# Mutating a nanobody against a Bacillota transposase

The starting design is a 121-residue nanobody, a single antibody domain with three variable loops called CDR1, CDR2 and CDR3. Its target is a putative transposase from Bacillota, and modelling finds no convincing way to seat it there. All structures and binding effects described here are computed, not measured.

Target sequence: MCQALDIPRSTYYESLTKTESNRDRENREYTDKIRHIHEESKKRYGAPKIHKALEKQGYSISLKRVQRLMRKAGIKSITVKKFRPTASK

Starting nanobody: EVQLVESGGGLVQAGGFLRLSCELRGSTLGDYAMAWFRQAPGKEREFVAGMGRSTTYAEFVKGRFTISRDNAKSTVYLQMSSLKPEDTAIYFCARGLPGGPLTLPEAAIYWGRGTQVTVSS

Residues are numbered sequentially along each chain, not by an antibody scheme. Each design is built from, and compared with, the best one so far: the baseline.

## A107G and Y110K

The A107G/Y110K form of the binder is predicted to grip the target less tightly. CDR3 loses a methyl group and trades an aromatic ring for a positive charge. Neither version has a reliable pose, so contacts cannot explain the loss.

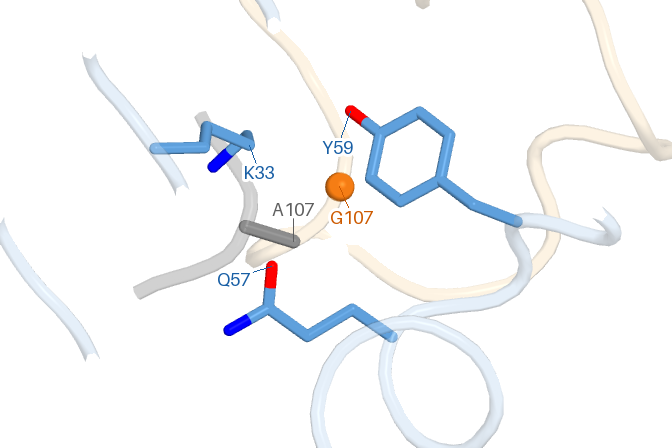
A107G beside target Lys33, Gln57 and Tyr59, with the old side chain gray, the new one orange and target residues blue. Only one of the repeated predictions is pictured each time, with dashes for its possible hydrogen bonds; the text goes by what most predictions agree on, which may be fewer bonds.

## S27E, L97G and P98L

The predicted effect of S27E, L97G and P98L is weaker binding. CDR1 gains an acid, while CDR3 gains a glycine and loses a proline. That may loosen the loop, but the binder's placement remains uncertain.

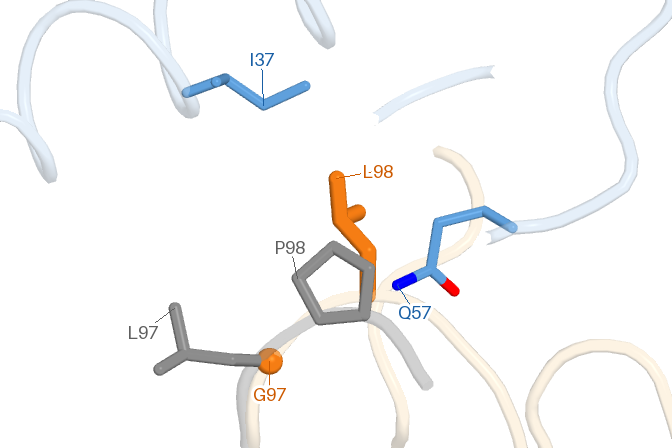
P98L and L97G near target Ile37 and Gln57, with the old binder laid onto the new pose.

## G96N and I109L

With G96N and I109L, the baseline is roughly matched in computed binding, and stays in place. One CDR3 position gains an amide and another shifts its branch point, without the binder settling on a site.

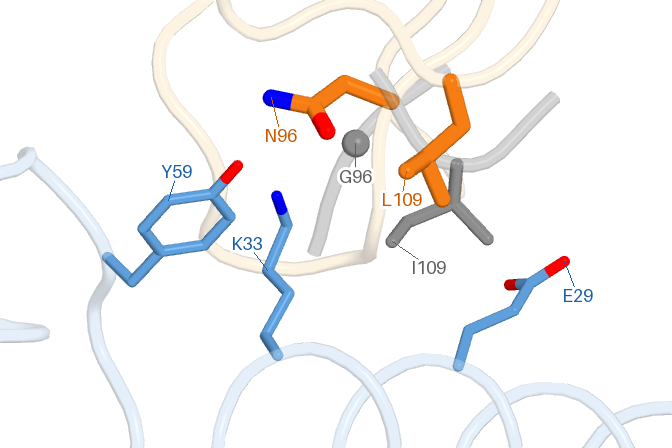
I109L and G96N with target Glu29, Lys33 and Tyr59.

## A107S and Y110K

The A107S/Y110K binder is expected to hold the target less tightly, again without a trustworthy pose. Both designs with binder Lys110 fall behind, which casts suspicion on the lysine, although both also replace Ala107.

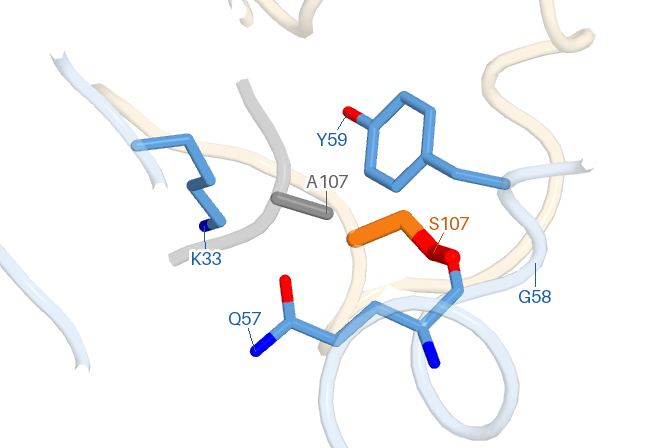
A107S with target Lys33, Gln57, Gly58 and Tyr59.

## G26R, L97V and Y110F

The modelled effect of G26R, L97V and Y110F is that binding weakens. CDR1 gains a positive charge, while CDR3 has a leucine shortened and a hydroxyl removed. No dependable interface shows which change matters.

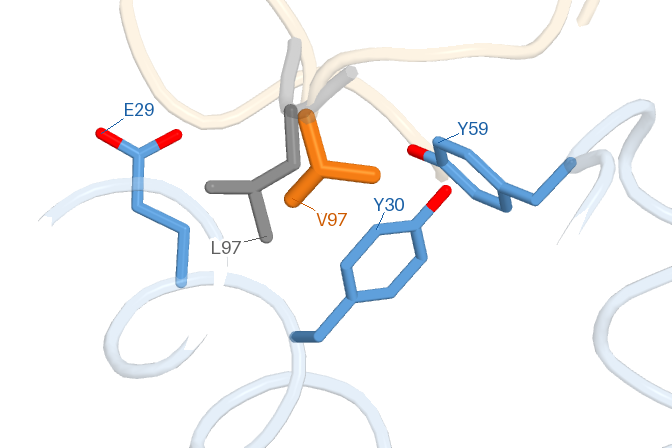
L97V near target Glu29, Tyr30 and Tyr59, with the old binder superimposed on the new pose.

## G100F, L104G and I109L

If G100F, L104G and I109L go in, the baseline remains the better predicted binder. Bulk and flexibility swap places within CDR3, but the pose is still unresolved, and so is the cause.

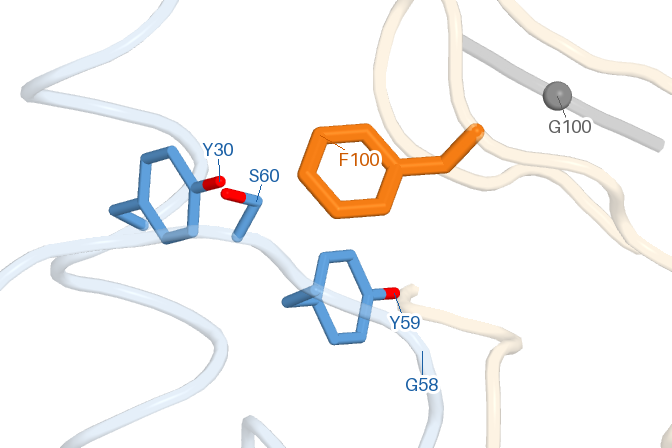
G100F near target Tyr30, Gly58, Tyr59 and Ser60, with the old binder laid onto the new pose.

## G99R

The G99R form is predicted to grip about as tightly as the starting design, which remains the baseline. A long, positive side chain in CDR3 does not by itself establish a clear pose.

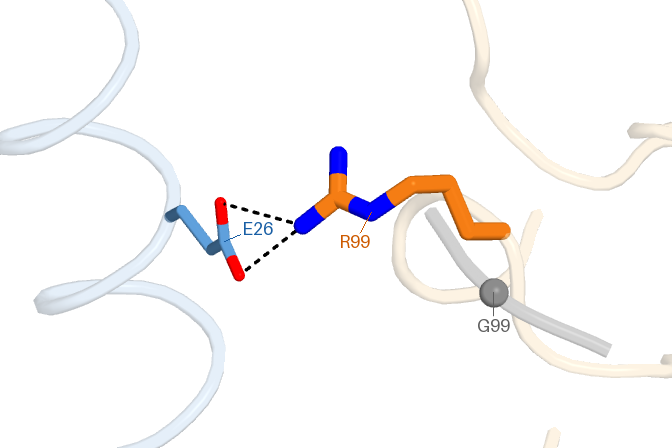
G99R near target Glu26, with the old binder superimposed on the new pose.

## P101V and I109L

The expected effect of P101V and I109L is stronger binding, and the nanobody now has a credible pose. Binder Leu109 rests against Glu29 and Lys33 on a target helix, while binder Val101 grazes target Gln57 and Gly58.

Glutamate and lysine carry their charges at the ends of hydrocarbon stems, which a leucine can plausibly cover. Still, I109L appeared in earlier designs without a gain, and P101V is untested alone, so the credit belongs to the pair. Both enter the baseline.

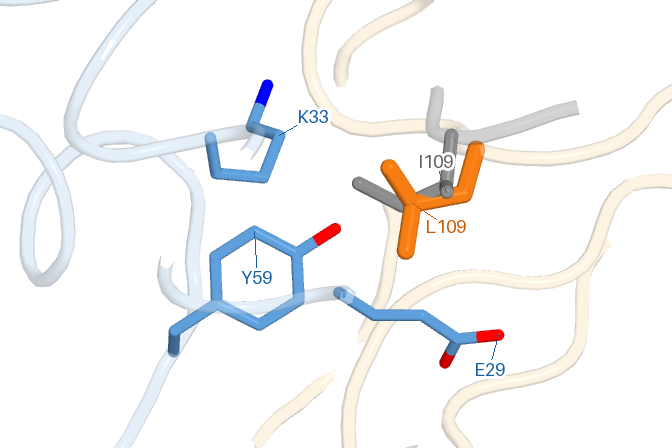
I109L with target Glu29, Lys33 and Tyr59.

## V101I, T103V and L109F

With V101I, T103V and L109F, the baseline keeps its lead in predicted binding. The pose becomes uncertain again. Binder Thr103 had no stable contact, whereas Val101 brushed target Gln57 and Gly58, and Leu109 lay against target Glu29 and Lys33. Larger side chains may fit poorly at those spots, but no mutation is isolated.

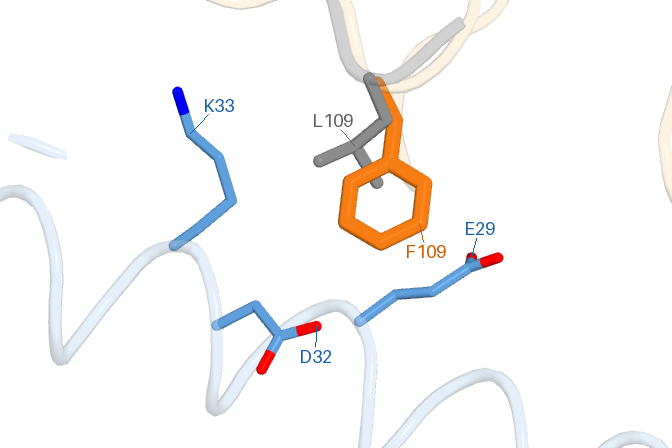
L109F near target Glu29, Asp32 and Lys33, with the variant laid onto the earlier design's pose.

## P98Y

The P98Y binder is predicted to grip the target far more tightly. Binder Tyr98 keeps the backbone hydrogen bond that proline made to target Tyr30 and adds packing against target Glu26. Nearby, binder Val101 gains a backbone-to-backbone hydrogen bond with target Gly58.

The broad ring offers more packing surface, and removing proline's constraint may let the loop settle closer. P98Y is carried forward.

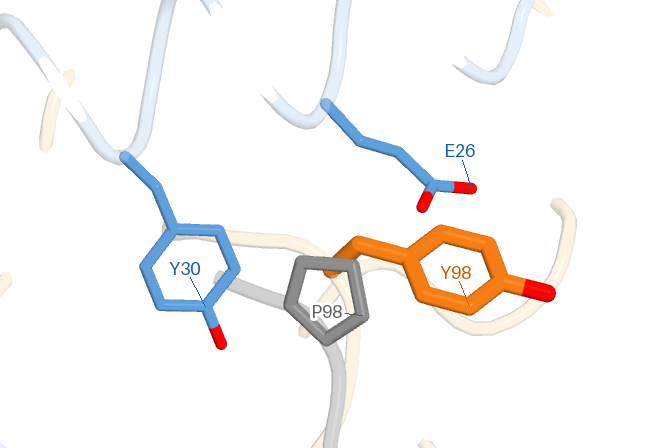
P98Y with target Glu26 and Tyr30.

## S54T and G99R

The computed effect of S54T and G99R is much weaker binding, and the pose is no longer reliable. In the baseline, binder Ser54 in CDR2 has no lasting target contact, and Gly99 only skims target Tyr30 and Tyr59. Such slight contacts do not explain so large a drop.

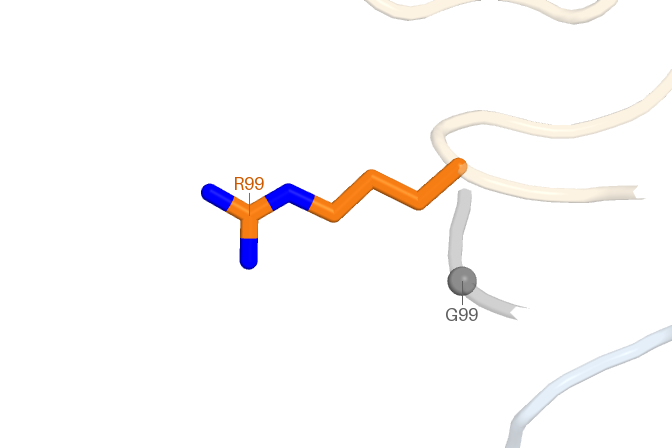
G99R, with no target residue close enough to draw.

## G99R in the Tyr98 binder

If G99R goes in alone, the baseline is still expected to bind better. Binder Arg99 gives up glycine's light touch on target Tyr30 and Tyr59 and finds no steady partner, although binder Glu106 gains packing on target Gln57. The loss is smaller than in the previous design, suggesting that S54T did additional harm there.

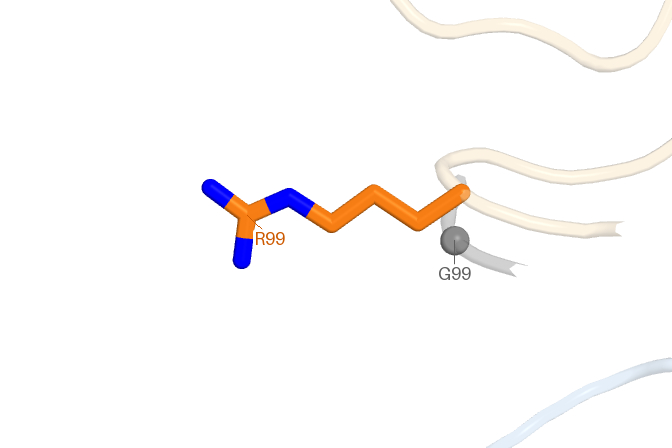
G99R, with no target residue within drawing range.

## S54T, Y98P and A108V

The S54T/Y98P/A108V form is predicted to hold on far less tightly. Binder Thr54, like serine, makes no steady contact. Pro98 packs against target Glu26 but lacks the hydrogen bond to target Tyr30. Binder Val108 grazes target Lys33, where alanine also reached Tyr59.

Binder Glu106 gains packing on target Gln57, but hydrogen bonds disappear from binder Ala107's backbone to target Lys33 and from binder Tyr110 to target Glu29. These lost polar links may account for the decline.

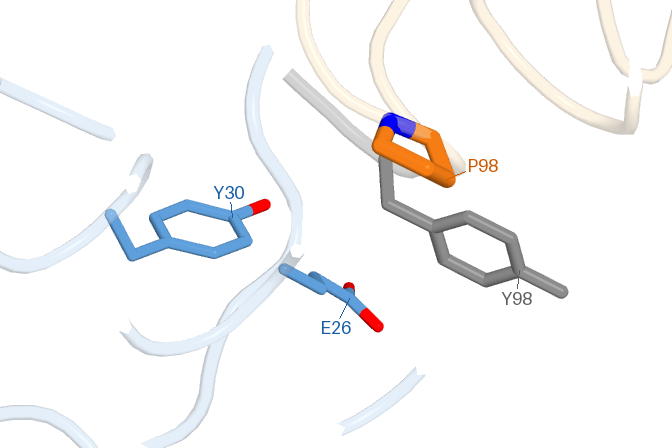
Y98P with target Glu26 and Tyr30.

## L109M

The predicted effect of L109M is that binding gets neither clearly stronger nor weaker. Binder Leu109 leans on target Glu29 in this baseline, and methionine reaches both Glu29 and Lys33. Either hydrophobic chain seems adequate for this surface, and leucine stays.

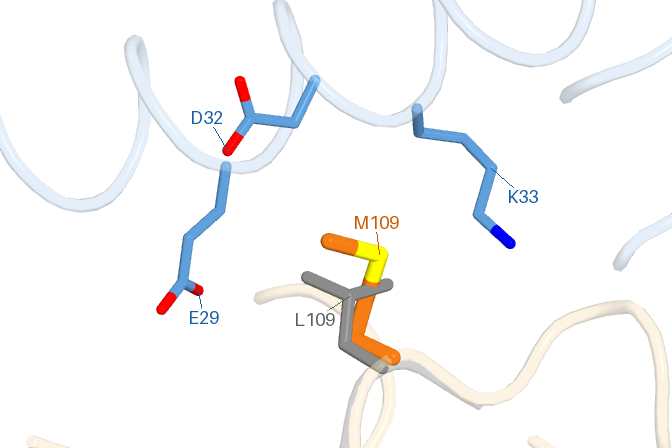
L109M with target Glu29, Asp32 and Lys33.

## Y98P, G99R and A108V

With Y98P, G99R and A108V, the baseline is outperformed in modelled binding. Where binder Gly99 skimmed target Tyr30 and Tyr59, Arg99 forms a salt bridge with target Glu26, despite lying near the target's similarly charged Arg65. Binder Pro98 keeps the packing on Glu26 but loses the bond to Tyr30.

Binder Val108 has no stable contact, and Ala107 loses its backbone bond to target Lys33. Meanwhile, binder Glu106 and Leu109 gain packing on target Gln57 and Lys33, respectively.

Arginine found no partner beside Tyr98, so proline, valine or both may shape the loop to aim it at Glu26. All three mutations are kept.

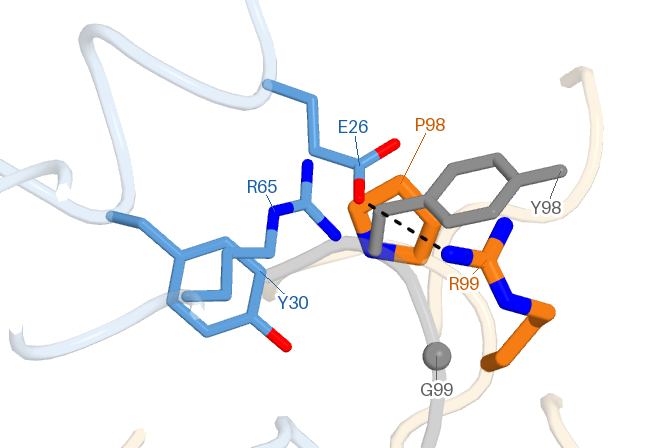
Y98P and G99R with target Glu26, Tyr30 and Arg65.

## G26W and R95K

The G26W/R95K binder is expected to grip much less tightly. In CDR1, Gly26 had a backbone hydrogen bond to target Arg25, and in CDR3, Arg95 had a salt bridge with target Glu29. Neither replacement holds a steady contact. Binder Tyr32 gains a hydrogen bond to target Glu29 as binder Tyr110 loses its own.

Tryptophan may disfavor a backbone shape open to glycine, and lysine keeps arginine's charge without its reach or forked tip. Either could contribute.

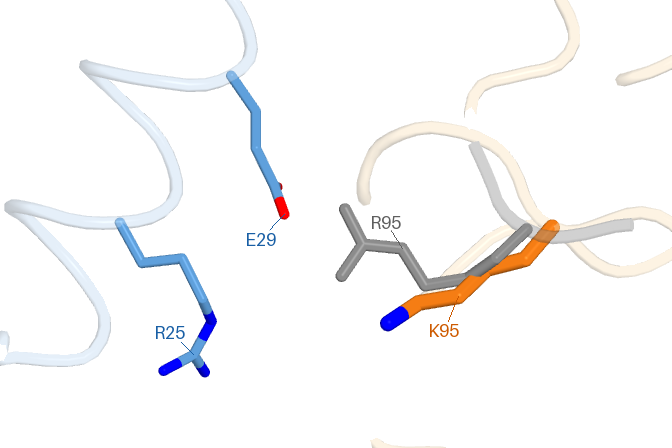
R95K with target Arg25 and Glu29.

## The resulting nanobody

The best design is the one made with Y98P, G99R and A108V. With Pro98 restored, it differs from the start by G99R, P101V, A108V and I109L, all in CDR3. It is predicted to bind far better than the start, with moderate confidence in the interface.

Final sequence: EVQLVESGGGLVQAGGFLRLSCELRGSTLGDYAMAWFRQAPGKEREFVAGMGRSTTYAEFVKGRFTISRDNAKSTVYLQMSSLKPEDTAIYFCARGLPRGVLTLPEAVLYWGRGTQVTVSS

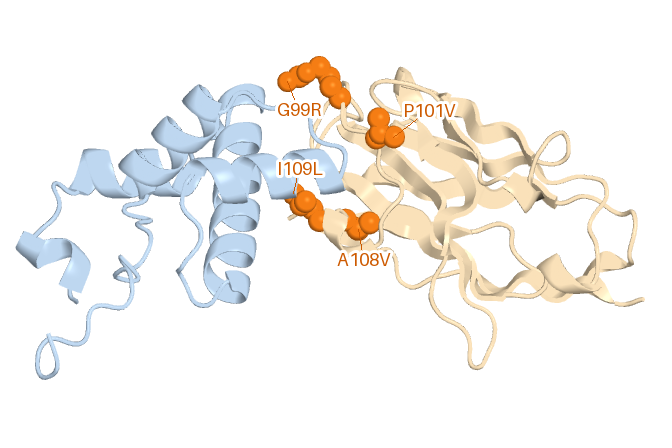
The final complex, with the target pale blue, the binder pale orange and side chains that differ from the start as orange spheres.

## What this target wants from a binder

The predictions favor arginines facing the acids on the target helix: binder Arg95 with target Glu29 and, given suitable loop neighbors, binder Arg99 with target Glu26. Hydrophobic packing surrounds these pairs. Binder Leu97 covers target Glu29, Tyr30 and Tyr59, Pro98 meets target Glu26, and the small Ala107 fits against target Gln57 and Tyr59. Leucine or methionine at binder position 109 suits target Glu29 and Lys33.

Backbone shape appears important too. The backbones of binder Leu97 and Ala107 hydrogen-bond to target Tyr59, while those of Gly26, Val101 and Glu106 bond to target Arg25, Gly58 and Lys33, respectively. Binder Ser27 and Tyr110, both hydroxyl-bearing, add hydrogen bonds to target Arg25 and Glu29.

The predictions disfavor S54T and, though these were tried only in combinations, large residues at binder position 26, lysine at 95 or 110, a shorter side chain at 97 and phenylalanine at 109. They also favor choosing CDR3 residues together, since the same Arg99 is neutral, harmful or part of an improvement depending on the loop around it.